# Designing an antibody Fv against a PaaX-like repressor domain

The target was the transcriptional repressor PaaX-like central Cas2-like domain-containing protein from the Microgenomates group.

Target sequence: MKVILTTLDKNLDWVMVPSRAESYRRLKMGPKADLWDEFWKEYYASSVRDGVEKLLRKGKVEMREVGGVTEVKITNKGRNEVIKLKMGELGIQKLPIWDKKWRMVFFDVDELNKTKRDQLRKWLLKLGLKRMQRSVFVYPYPLEKEIRFLREVLGVPHGVKLVTAELIENDDDLKEIFDL

Starting Fv, numbered sequentially along each chain: VH: EVQLQESGPSLVKPSQTLSLTCSVTGDLSKVRGVSWIRKFPGNKLEYMGYIKYSGATFYHPSLKSRISITRDTSKNQHYLQLSSVTTEDTATYYCANRFLTYWGEGTLVTVSA VL: DIVLTQSPATLSVTPGDSVSLSCRASQSVKKYLHWYQQKSHESPRLLIKYASTLMSGIPSRFSGSGSGTDFTLSINSVETEDFGMYFCQQSLSDPWTFGGGTKLEIK

Here is the predicted structure of the unmutated complex.
Amino acid sequence: MKVILTTLDKNLDWVMVPSRAESYRRLKMGPKADLWDEFWKEYYASSVRDGVEKLLRKGKVEMREVGGVTEVKITNKGRNEVIKLKMGELGIQKLPIWDKKWRMVFFDVDELNKTKRDQLRKWLLKLGLKRMQRSVFVYPYPLEKEIRFLREVLGVPHGVKLVTAELIENDDDLKEIFDL
Amino acid sequence: EVQLQESGPSLVKPSQTLSLTCSVTGDLSKVRGVSWIRKFPGNKLEYMGYIKYSGATFYHPSLKSRISITRDTSKNQHYLQLSSVTTEDTATYYCANRFLTYWGEGTLVTVSA
Amino acid sequence: DIVLTQSPATLSVTPGDSVSLSCRASQSVKKYLHWYQQKSHESPRLLIKYASTLMSGIPSRFSGSGSGTDFTLSINSVETEDFGMYFCQQSLSDPWTFGGGTKLEIK
């Protein structure tokens, strides 16, 4: 249940779920109806319960009972699954006609530890960027969405800069690499 | 160093097809795609078109109906064909890399009956 | 097509003179203007890329300036090896086009 994991990942806290003992009507009409509408209004209670039970068996969520209400929270294993799903959806759209601008990505070496720098390098290369320097990457097409996503997922909100250059002198090698 | 060399017939009759070969030797990393340029009598240069490393082509609109640029990557050769030639196609023909940094020596092609 | 107009058509000078060659575009080519030298019986040689970037191996007496529609190639203290044809070329818009050339000749 990808939807359950992504919903829990948004809050990173305990979220109420339907129990076997609670009717859908009591949840909708009770004092917690707003919480139901926030998270689960598009789904049947049985589908949510079945999905949570599967995720619990896989160790991707944990469960507790507080005040007669069943709550679940995403685990680190579940969060790693969400990261993999979101990264699998990541892809750069190429312009049909190149706008003759270069997008450059710079790491702030003083703001990032080695592990985060290595993760960023790996993902930028996977997206098809060319490494110019150890902490400098280049691409011919717009990257704003992809870089914003990488900042959020990797927890590096200030360590990555995106620059759009109108001209790079001596860019013939880059044009050959990207077949421009 | 990279080297480009044009080859083909120096005389072509009107209505025939002009066929030229560009051979690339040396540092092949400097020439992945090829451009064709010609210089008319009177020192006028015309950019004819290119082929990218991917095989995609661009042709000058005035030549589009008569021109074909192709390649054989296993031989490091690129080919120009210009069909239905007239005396106005008499020129020195050059191949170059896509960005016109490295040029061949040029070959004069005369179109005459 | 973007038309590049070079002036003068012929420039006669004595070695040691300093000269400027003009290239004017029919519409803006931004900085996408390049300069070539072609001596008799030789192929063109790229001198200056992107209006002002001097290519490796080109003597520093050559310089380029301009942006948009008006461009200048300057040669400070012309040497005997500099005589020949000079062409500008734009790469902003397809089809790429060349200027008509300026012949630099000995007076």
């Amino acid at each position: 249940m990808k939807v359950i994991l992504t919903t829990l990942d948004k809050n990173l806290d305990w979220v109420m779920v339907p129990s076997r003992a609670e009717s859908y009507r009591r949840l909708k009409m009770g004092p917690k109806a707003d919480l139901w509408d926030e998270f689960w209004k598009e789904y049947y209670a049985s589908s949510v319960r079945d999905g949570v039970e599967k995720l619990l068996r896989k160790g991707k969520v944990e469960m507790r009972e507080v005040g007669g209400v069943t709550e679940v929270k995403i685990t680190n294993k579940g969060r790693n699954e969400v990261i993999k799903l979101k990264m699998g959806e990541l892809g750069i759209q190429k312009l049909p006609i190149w706008d003759k601008k270069w997008r450059m990505v710079f790491f702030d070496v003083d703001e990032l530890n080695k592990t985060k720098r290595d993760q960023l390098r790996k993902w930028l290369l996977k997206l098809g960027l060319k490494r110019m320097q150890r902490s400098v990457f280049v691409y011919p097409y717009p990257l704003e969405k992809e870089i914003r996503f990488l900042r959020e997922v990797l927890g590096v909100p200030h360590g990555v800069k995106l620059v759009t250059a109108e001209l790079i002198e001596n860019d013939d090698d880059l044009k050959e690499i990207f077949d421009l | 160093e990279v080297q480009l060399q044009e080859s083909g017939p120096s005389l072509v009759k009107p209505s025939q097809t002009l066929s030229l070969t560009c051979s690339v030797t040396g540092d092949l990393s400097k020439v992945r795609g090829v451009s064709w340029i010609r210089k008319f009598p009177g020192n006028k240069l015309e950019y004819m078109g290119y082929i990218k490393y991917s095989g995609a082509t661009f042709y000058h609109p005035s030549l589009k109906s008569r021109i074909s640029i192709t390649r054989d990557t296993s031989k490091n050769q690129h080919y120009l064909q210009l069909s239905s030639v007239t005396t106005e196609d008499t020129a020195t023909y050059y191949c170059a890399n896509r960005f016109l940094t490295y040029w061949g020596e040029g070959t004069l092609v005369t179109v005459s009956a | 097509d973007i038309v590049l107009t070079q002036s003068p058509a012929t420039l006669s000078v004595t070695p040691g003179d300093s000269v400027s060659l003009s290239c004017r575009a029919s519409q803006s080519v931004k900085k996408y203007l390049h300069w070539y030298q072609q001596k008799s019986h030789e192929s063109p040689r790229l001198l200056i890329k992107y209006a002002s970037t001097l290519m490796s191996g080109i003597p520093s007496r050559f310089s380029g300036s301009g942006s948009g529609t008006d461009f200048t190639l300057s040669i400070n203290s012309v040497e005997t090896e500099d005589f020949g044809m000079y062409f500008c070329q734009q790469s902003l818009s397809d089809p790429w086009t060349f200027g008509g050339g300026t012949k630099l000749e000995i007076k």

Every structure and every effect on binding described here was computed rather than measured.

## Round 1: VH F99K

Set against the starting design, the VH F99K variant was predicted to be a much weaker binder. In CDR-H3, F99 had rested against the target's helical residues D172, K175 and E176, whereas the lysine variant could not be placed reliably. Although two of those neighbours are acidic, a flexible cation was apparently a poor substitute for a broad ring, and it may have been repelled by target K175.

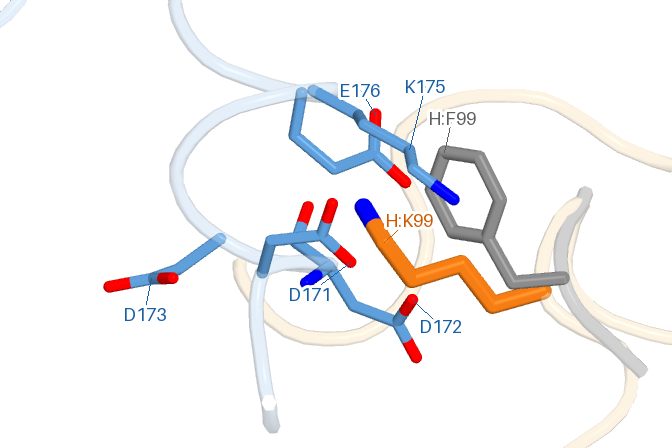
VH F99K laid onto the earlier design's pose near target D172, K175 and E176, with the old side chain in gray, the new one in orange and target residues in blue. Throughout, dashed lines are the polar contacts of just the one model drawn; the text counts only contacts that most of the models share.

## Round 2: VH T101E

The computed effect of VH T101E on affinity was strongly detrimental. T101, also in CDR-H3, had only grazed target D172, and with glutamate there the binding mode became uncertain. Since little contact was available to lose, repulsion between the new carboxylate and D172 was the likelier cause.

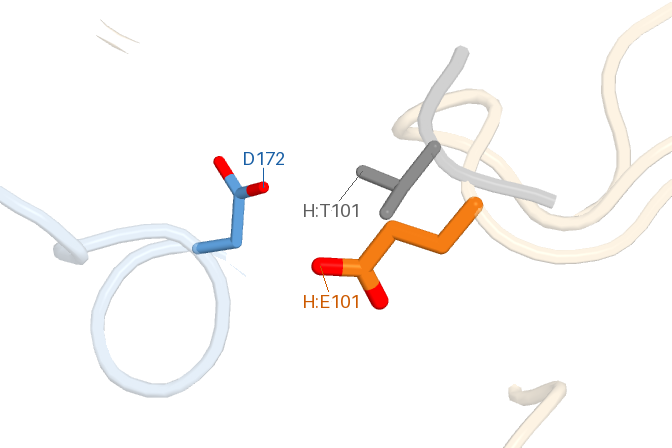
VH T101E beside target D172.

## Round 3: VL Y50E

Following VL Y50E, the target was expected to be bound far less well than by the current lead, still the starting design. Y50 in CDR-L2 had lain against target L167 and hydrogen-bonded to D171 and K175. The variant had no dependable pose. Glutamate might have paired with K175, but it removed the ring and brought negative charge near target E169 and D171, which plausibly cost much more.

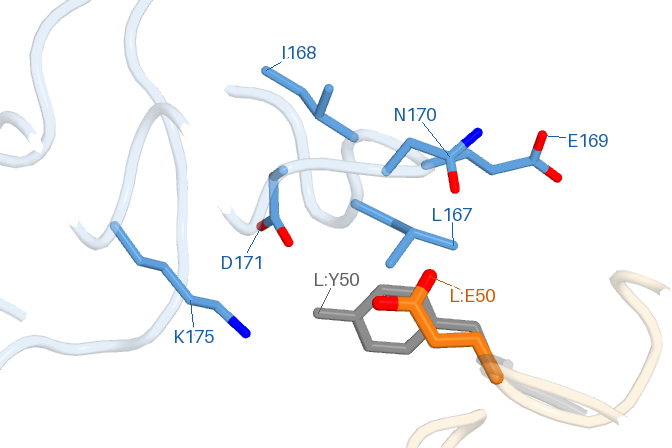
VL Y50E with target L167, E169, D171 and K175.

## Round 4: VH R32Q + VH F99I + VL K31L

VH R32Q + VH F99I + VL K31L was predicted to impair binding severely. Beforehand, VH R32 in CDR-H1 had leaned on target E176, VH F99 had covered the helix, and VL K31 in CDR-L1 had brushed target L167. No trustworthy arrangement emerged afterwards. The set removed an aromatic ring and two positive charges from a binder facing an acidic surface, but the blame could not be divided among them.

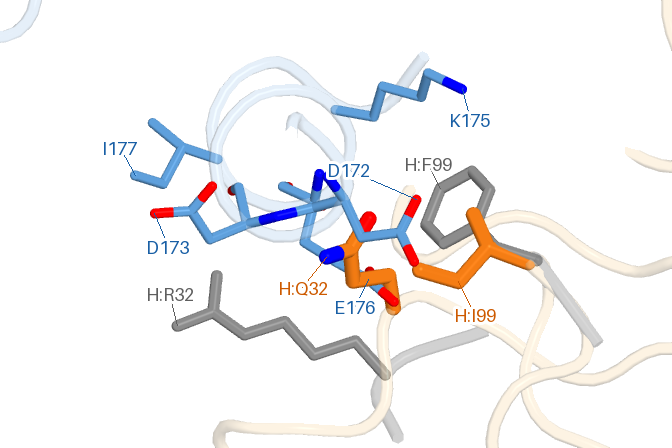
VH F99I + VH R32Q laid onto the earlier design's pose near target D172, K175 and E176.

## Round 5: VH R98D

Compared with the current lead, VH R98D was modelled as a far weaker binder. R98 in CDR-H3 had donated a hydrogen bond to the backbone of L180, the last residue of the target sequence. Aspartate is too short to reach as far and cannot donate that bond. Together with the charge reversal near an acidic stretch, this may explain why the variant found no clear placement.

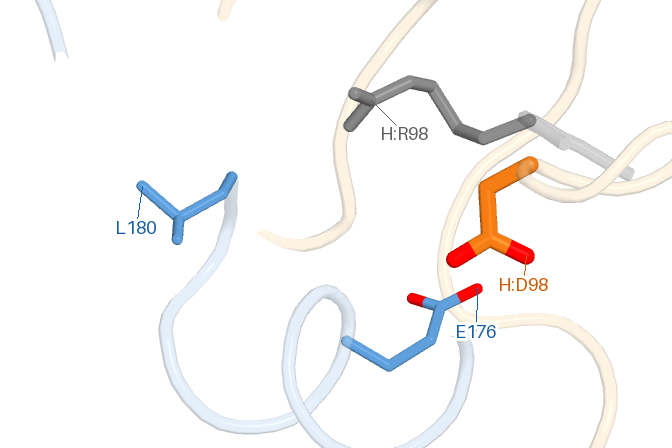
VH R98D laid onto the earlier design's pose near target E176 and L180.

## Round 6: VH F99L

For VH F99L, the predicted effect on affinity was heavily unfavorable. The ring's contacts with target D172, K175 and E176 gave way to an unresolved binding mode. Leucine kept the position nonpolar, so hydrophobicity alone seemed insufficient, and the size or flat face of the ring appeared to matter.

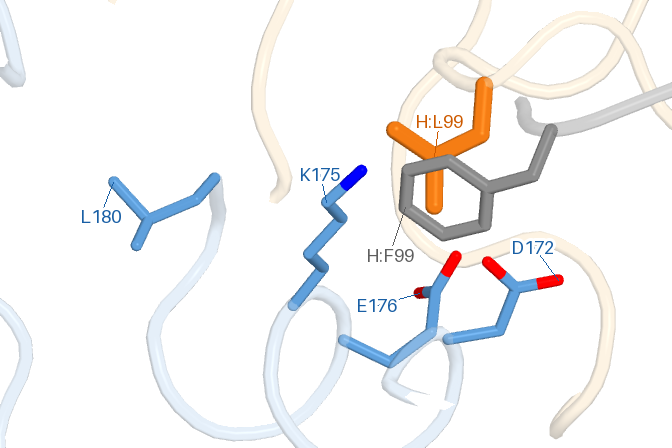
VH F99L with target D172, K175, E176 and L180.

## Round 7: VH T101R

With VH T101R, the target was expected to be bound about as well as by the current lead, which was retained. Threonine's slight touch on target D172 disappeared, and arginine made no lasting contact in its place. Read alongside round 2, this suggested a peripheral position where negative charge was harmful but positive charge earned nothing.

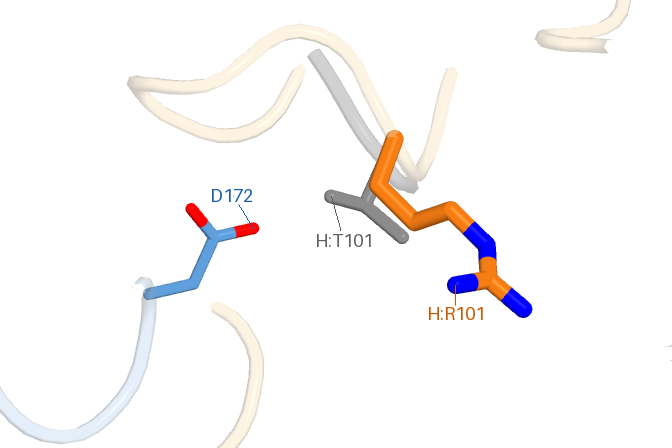
VH T101R beside target D172.

## Round 8: VH F99Y

VH F99Y was computed to make little difference to binding and was not adopted. Where phenylalanine had met target D172, K175 and E176, tyrosine lay against K175 and L180 and hydrogen-bonded to the L180 backbone. Elsewhere, the backbone of VH R32 gained a hydrogen bond to target E176, while VH K52 lost its bond to the backbone of target D179. These changes seemed to cancel, and the tolerance of tyrosine supported a need for an aromatic ring.

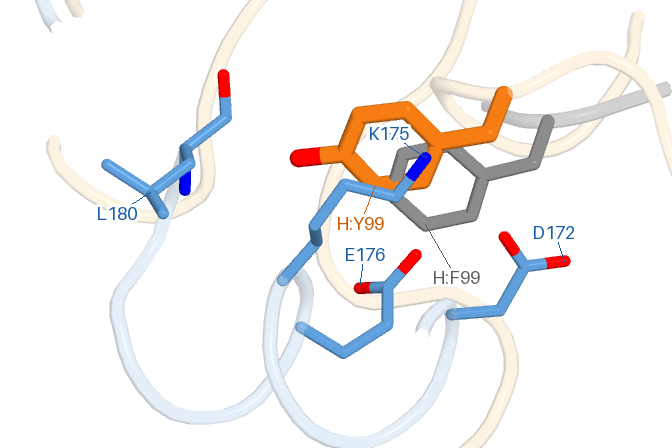
VH F99Y with target D172, K175, E176 and L180.

## Round 9: VH Y53L + VL Y32I + VL S91E

The VH Y53L + VL Y32I + VL S91E variant was predicted to be a stronger binder and became the current lead. In CDR-L3, VL E91 kept the hydrogen bond that serine's backbone had made to target K100 and added a salt bridge with target K175. In CDR-L1, VL I32 stayed against K100 but gave up tyrosine's hydrogen bond to that residue's backbone and its contact with target L167. VH position 53 in CDR-H2 only skimmed target D179 before and after.

The salt bridge was an attractive explanation, since this glutamate had a basic partner within reach. However, none of the three substitutions was tested alone.

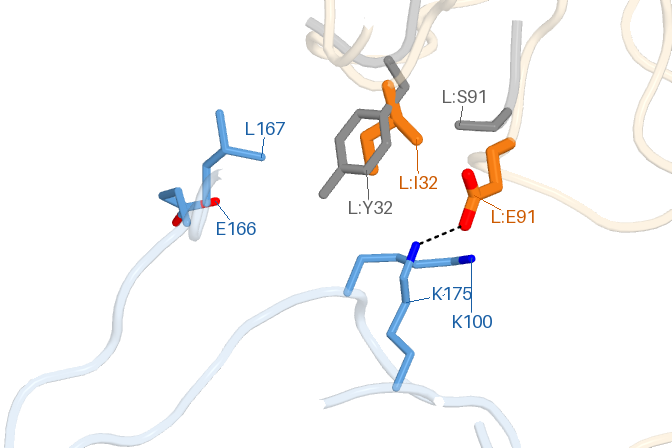
VL Y32I + VL S91E with target K100, E166, L167 and K175.

## Round 10: VH R32F + VH F99L + VL L92P

The modelled effect of VH R32F + VH F99L + VL L92P on affinity was sharply negative. VH R32 had contacted target E176, VH F99 the helix around it, and VL L92, marginally, target K100. The variant's position on the target was left in doubt. F99L had been damaging by itself in round 6 and could have accounted for this result, so little was learned about the other two substitutions.

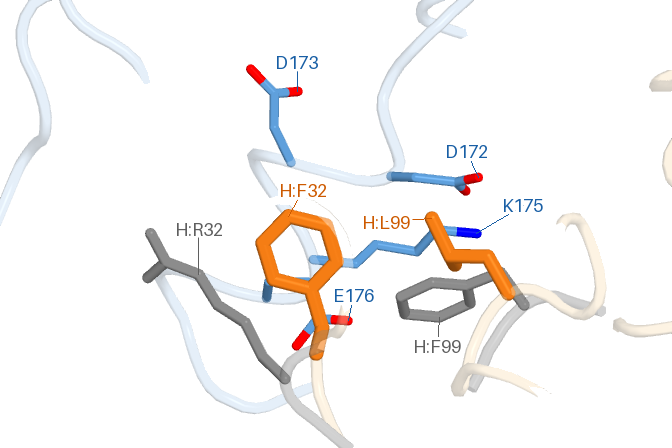
VH F99L + VH R32F laid onto the earlier design's pose near target D172, K175 and E176.

## Round 11: VH F99R

After VH F99R, the target was predicted to be held much more weakly than by the current lead. The packing against target D172, K175 and E176 was replaced by no convincing pose. Arginine offers a planar group and a charge complementary to the acids, yet it fared like lysine. The site evidently favored a neutral aromatic ring.

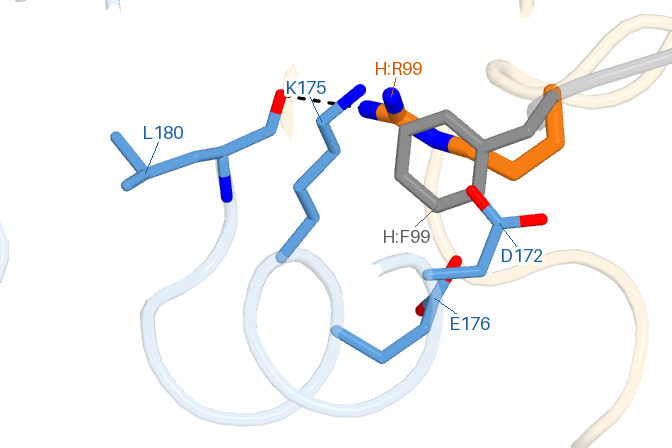
VH F99R with target D172, K175, E176 and L180.

## Round 12: VL K30R

VL K30R was predicted to improve binding, and it was carried into the current lead. The CDR-L1 lysine had hardly reached target D99 and K101. Arginine hydrogen-bonded to the backbones of target D99 and K100, lay along K101 and formed a salt bridge with E166, while VL L92 settled against K100. With the charge unchanged, the gain likely came from the guanidinium group's reach and multiple donors, which seemed to outweigh the nearby positive charge of K101.

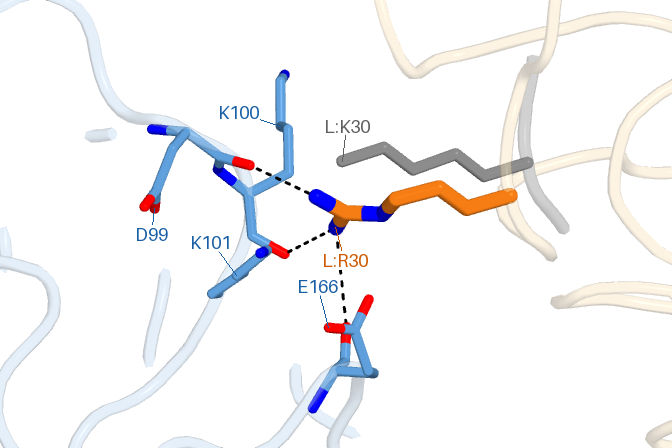
VL K30R with target D99, K100, K101 and E166.

## Round 13: VH S54L + VH T101R + VL R30K

Against the current lead, VH S54L + VH T101R + VL R30K was computed to be a much weaker binder. Restoring lysine at VL 30 removed the hydrogen bonds, packing and salt bridge just gained, leaving only a like charge near target K101. In CDR-H2, VH L54 lost serine's hydrogen bond to target D179 and scarcely touched it. VH R101 again found no stable partner. Round 12 implicated the reversion and round 7 suggested T101R was harmless, but the share due to S54L remained unknown.

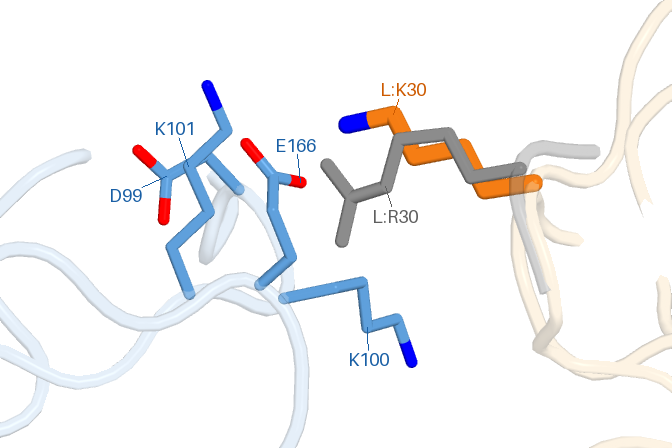
VL R30K with target D99, K100, K101 and E166.

## Round 14: VH R32K

No appreciable effect on affinity was expected from VH R32K, and the current lead kept its arginine. In that design, R32 both lay against target E176 and formed a salt bridge with it. Lysine preserved only the packing, suggesting that this particular bridge contributed little as long as a long, basic side chain remained.

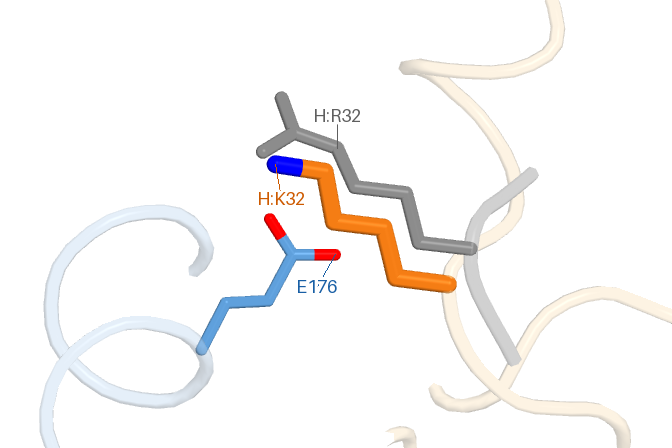
VH R32K beside target E176.

## Round 15: VH G33R

Following VH G33R, the target was predicted to be bound better, and the variant became the current lead. Glycine in CDR-H1 had made no persistent contact. Arginine formed salt bridges with target E176 and D179, rested against D179 and hydrogen-bonded to the backbones of K175 and L180. VH L53 also gained packing and, through its backbone, a hydrogen bond to D179.

In exchange, VH S54 lost a hydrogen bond to D179, and VH R98 lay close to the like charge of target K175. Placing a cation among carboxylates and backbone oxygens appeared to more than repay those costs.

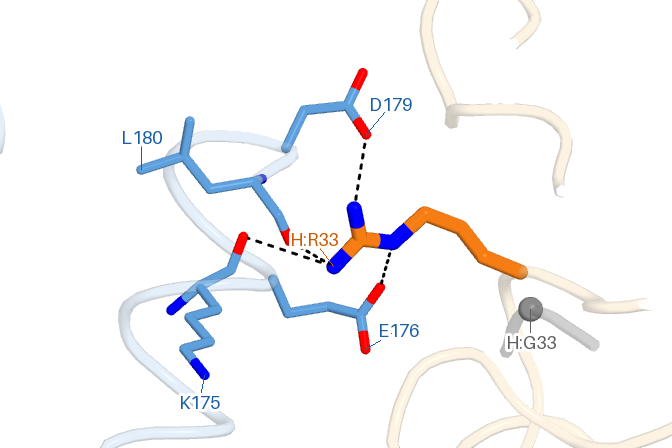
VH G33R with target K175, E176, D179 and L180.

## Round 16: VH R33M + VH L53V + VH R98S

VH R33M + VH L53V + VH R98S was expected to weaken binding greatly and was not kept. M33 retained none of arginine's contacts, and V53 withdrew to a faint touch on target D179. S98 escaped the like charge of target K175 but lost the hydrogen bond to the L180 backbone. VL L92 also lost a hydrogen bond from its backbone to target K100. Removing both arginines from the target's acidic end was the likely cause, consistent with rounds 5 and 15, though the individual effects were not separated.

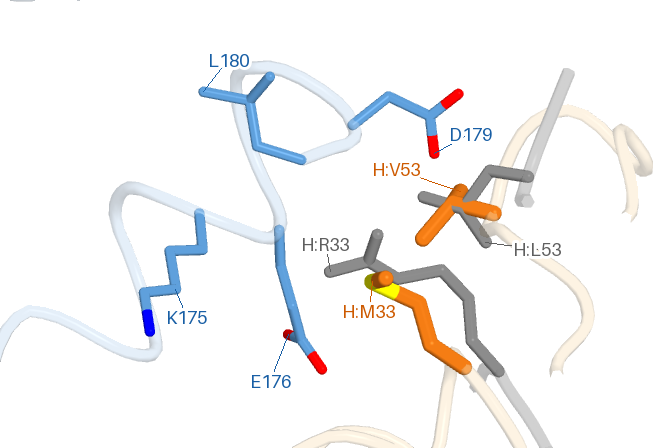
VH R33M + VH L53V with target K175, E176, D179 and L180.

## The final design and what the target favors

The best design was the lead from round 15, carrying VH G33R + VH Y53L + VL K30R + VL Y32I + VL S91E. It was predicted to bind far better than the starting Fv, although its modelled interface was only moderately certain.

Final sequence: VH: EVQLQESGPSLVKPSQTLSLTCSVTGDLSKVRRVSWIRKFPGNKLEYMGYIKLSGATFYHPSLKSRISITRDTSKNQHYLQLSSVTTEDTATYYCANRFLTYWGEGTLVTVSA VL: DIVLTQSPATLSVTPGDSVSLSCRASQSVRKILHWYQQKSHESPRLLIKYASTLMSGIPSRFSGSGSGTDFTLSINSVETEDFGMYFCQQELSDPWTFGGGTKLEIK

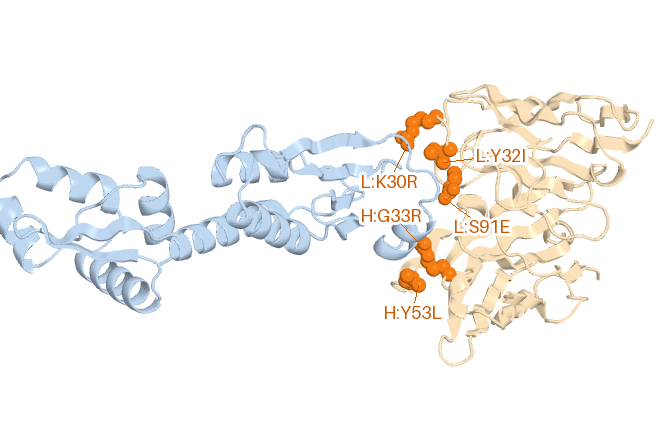
The whole final complex, with the target in pale blue, the binder in pale orange and side chains that differ from the start as orange spheres.

The predictions favored arginine where it could reach both carboxylates and backbone oxygens: at VH 33, facing target K175, E176, D179 and L180, and at VL 30, facing target D99, K100 and E166. They also favored keeping VH R98 at the L180 backbone. Aromatic rings formed the core, with phenylalanine or tyrosine at VH 99 against the helix and tyrosine at VL 50 beside target L167, D171 and K175.

Glutamate at VL 91 paired with target K175, though it was supported only as part of a combination. VH 32 accepted arginine or lysine. VH K52, L53 and S54 at target D179, VL K49 at D172 and VL T53 at E169 completed the rim, but were never varied individually.

The substitutions to avoid, on these predictions, were aliphatic or basic residues at VH 99, lysine in place of arginine at VL 30, and acids at VH 98, VH 101 or VL 50. Positive charge was favored on this largely acidic surface only where it had partners within reach and displaced no essential ring.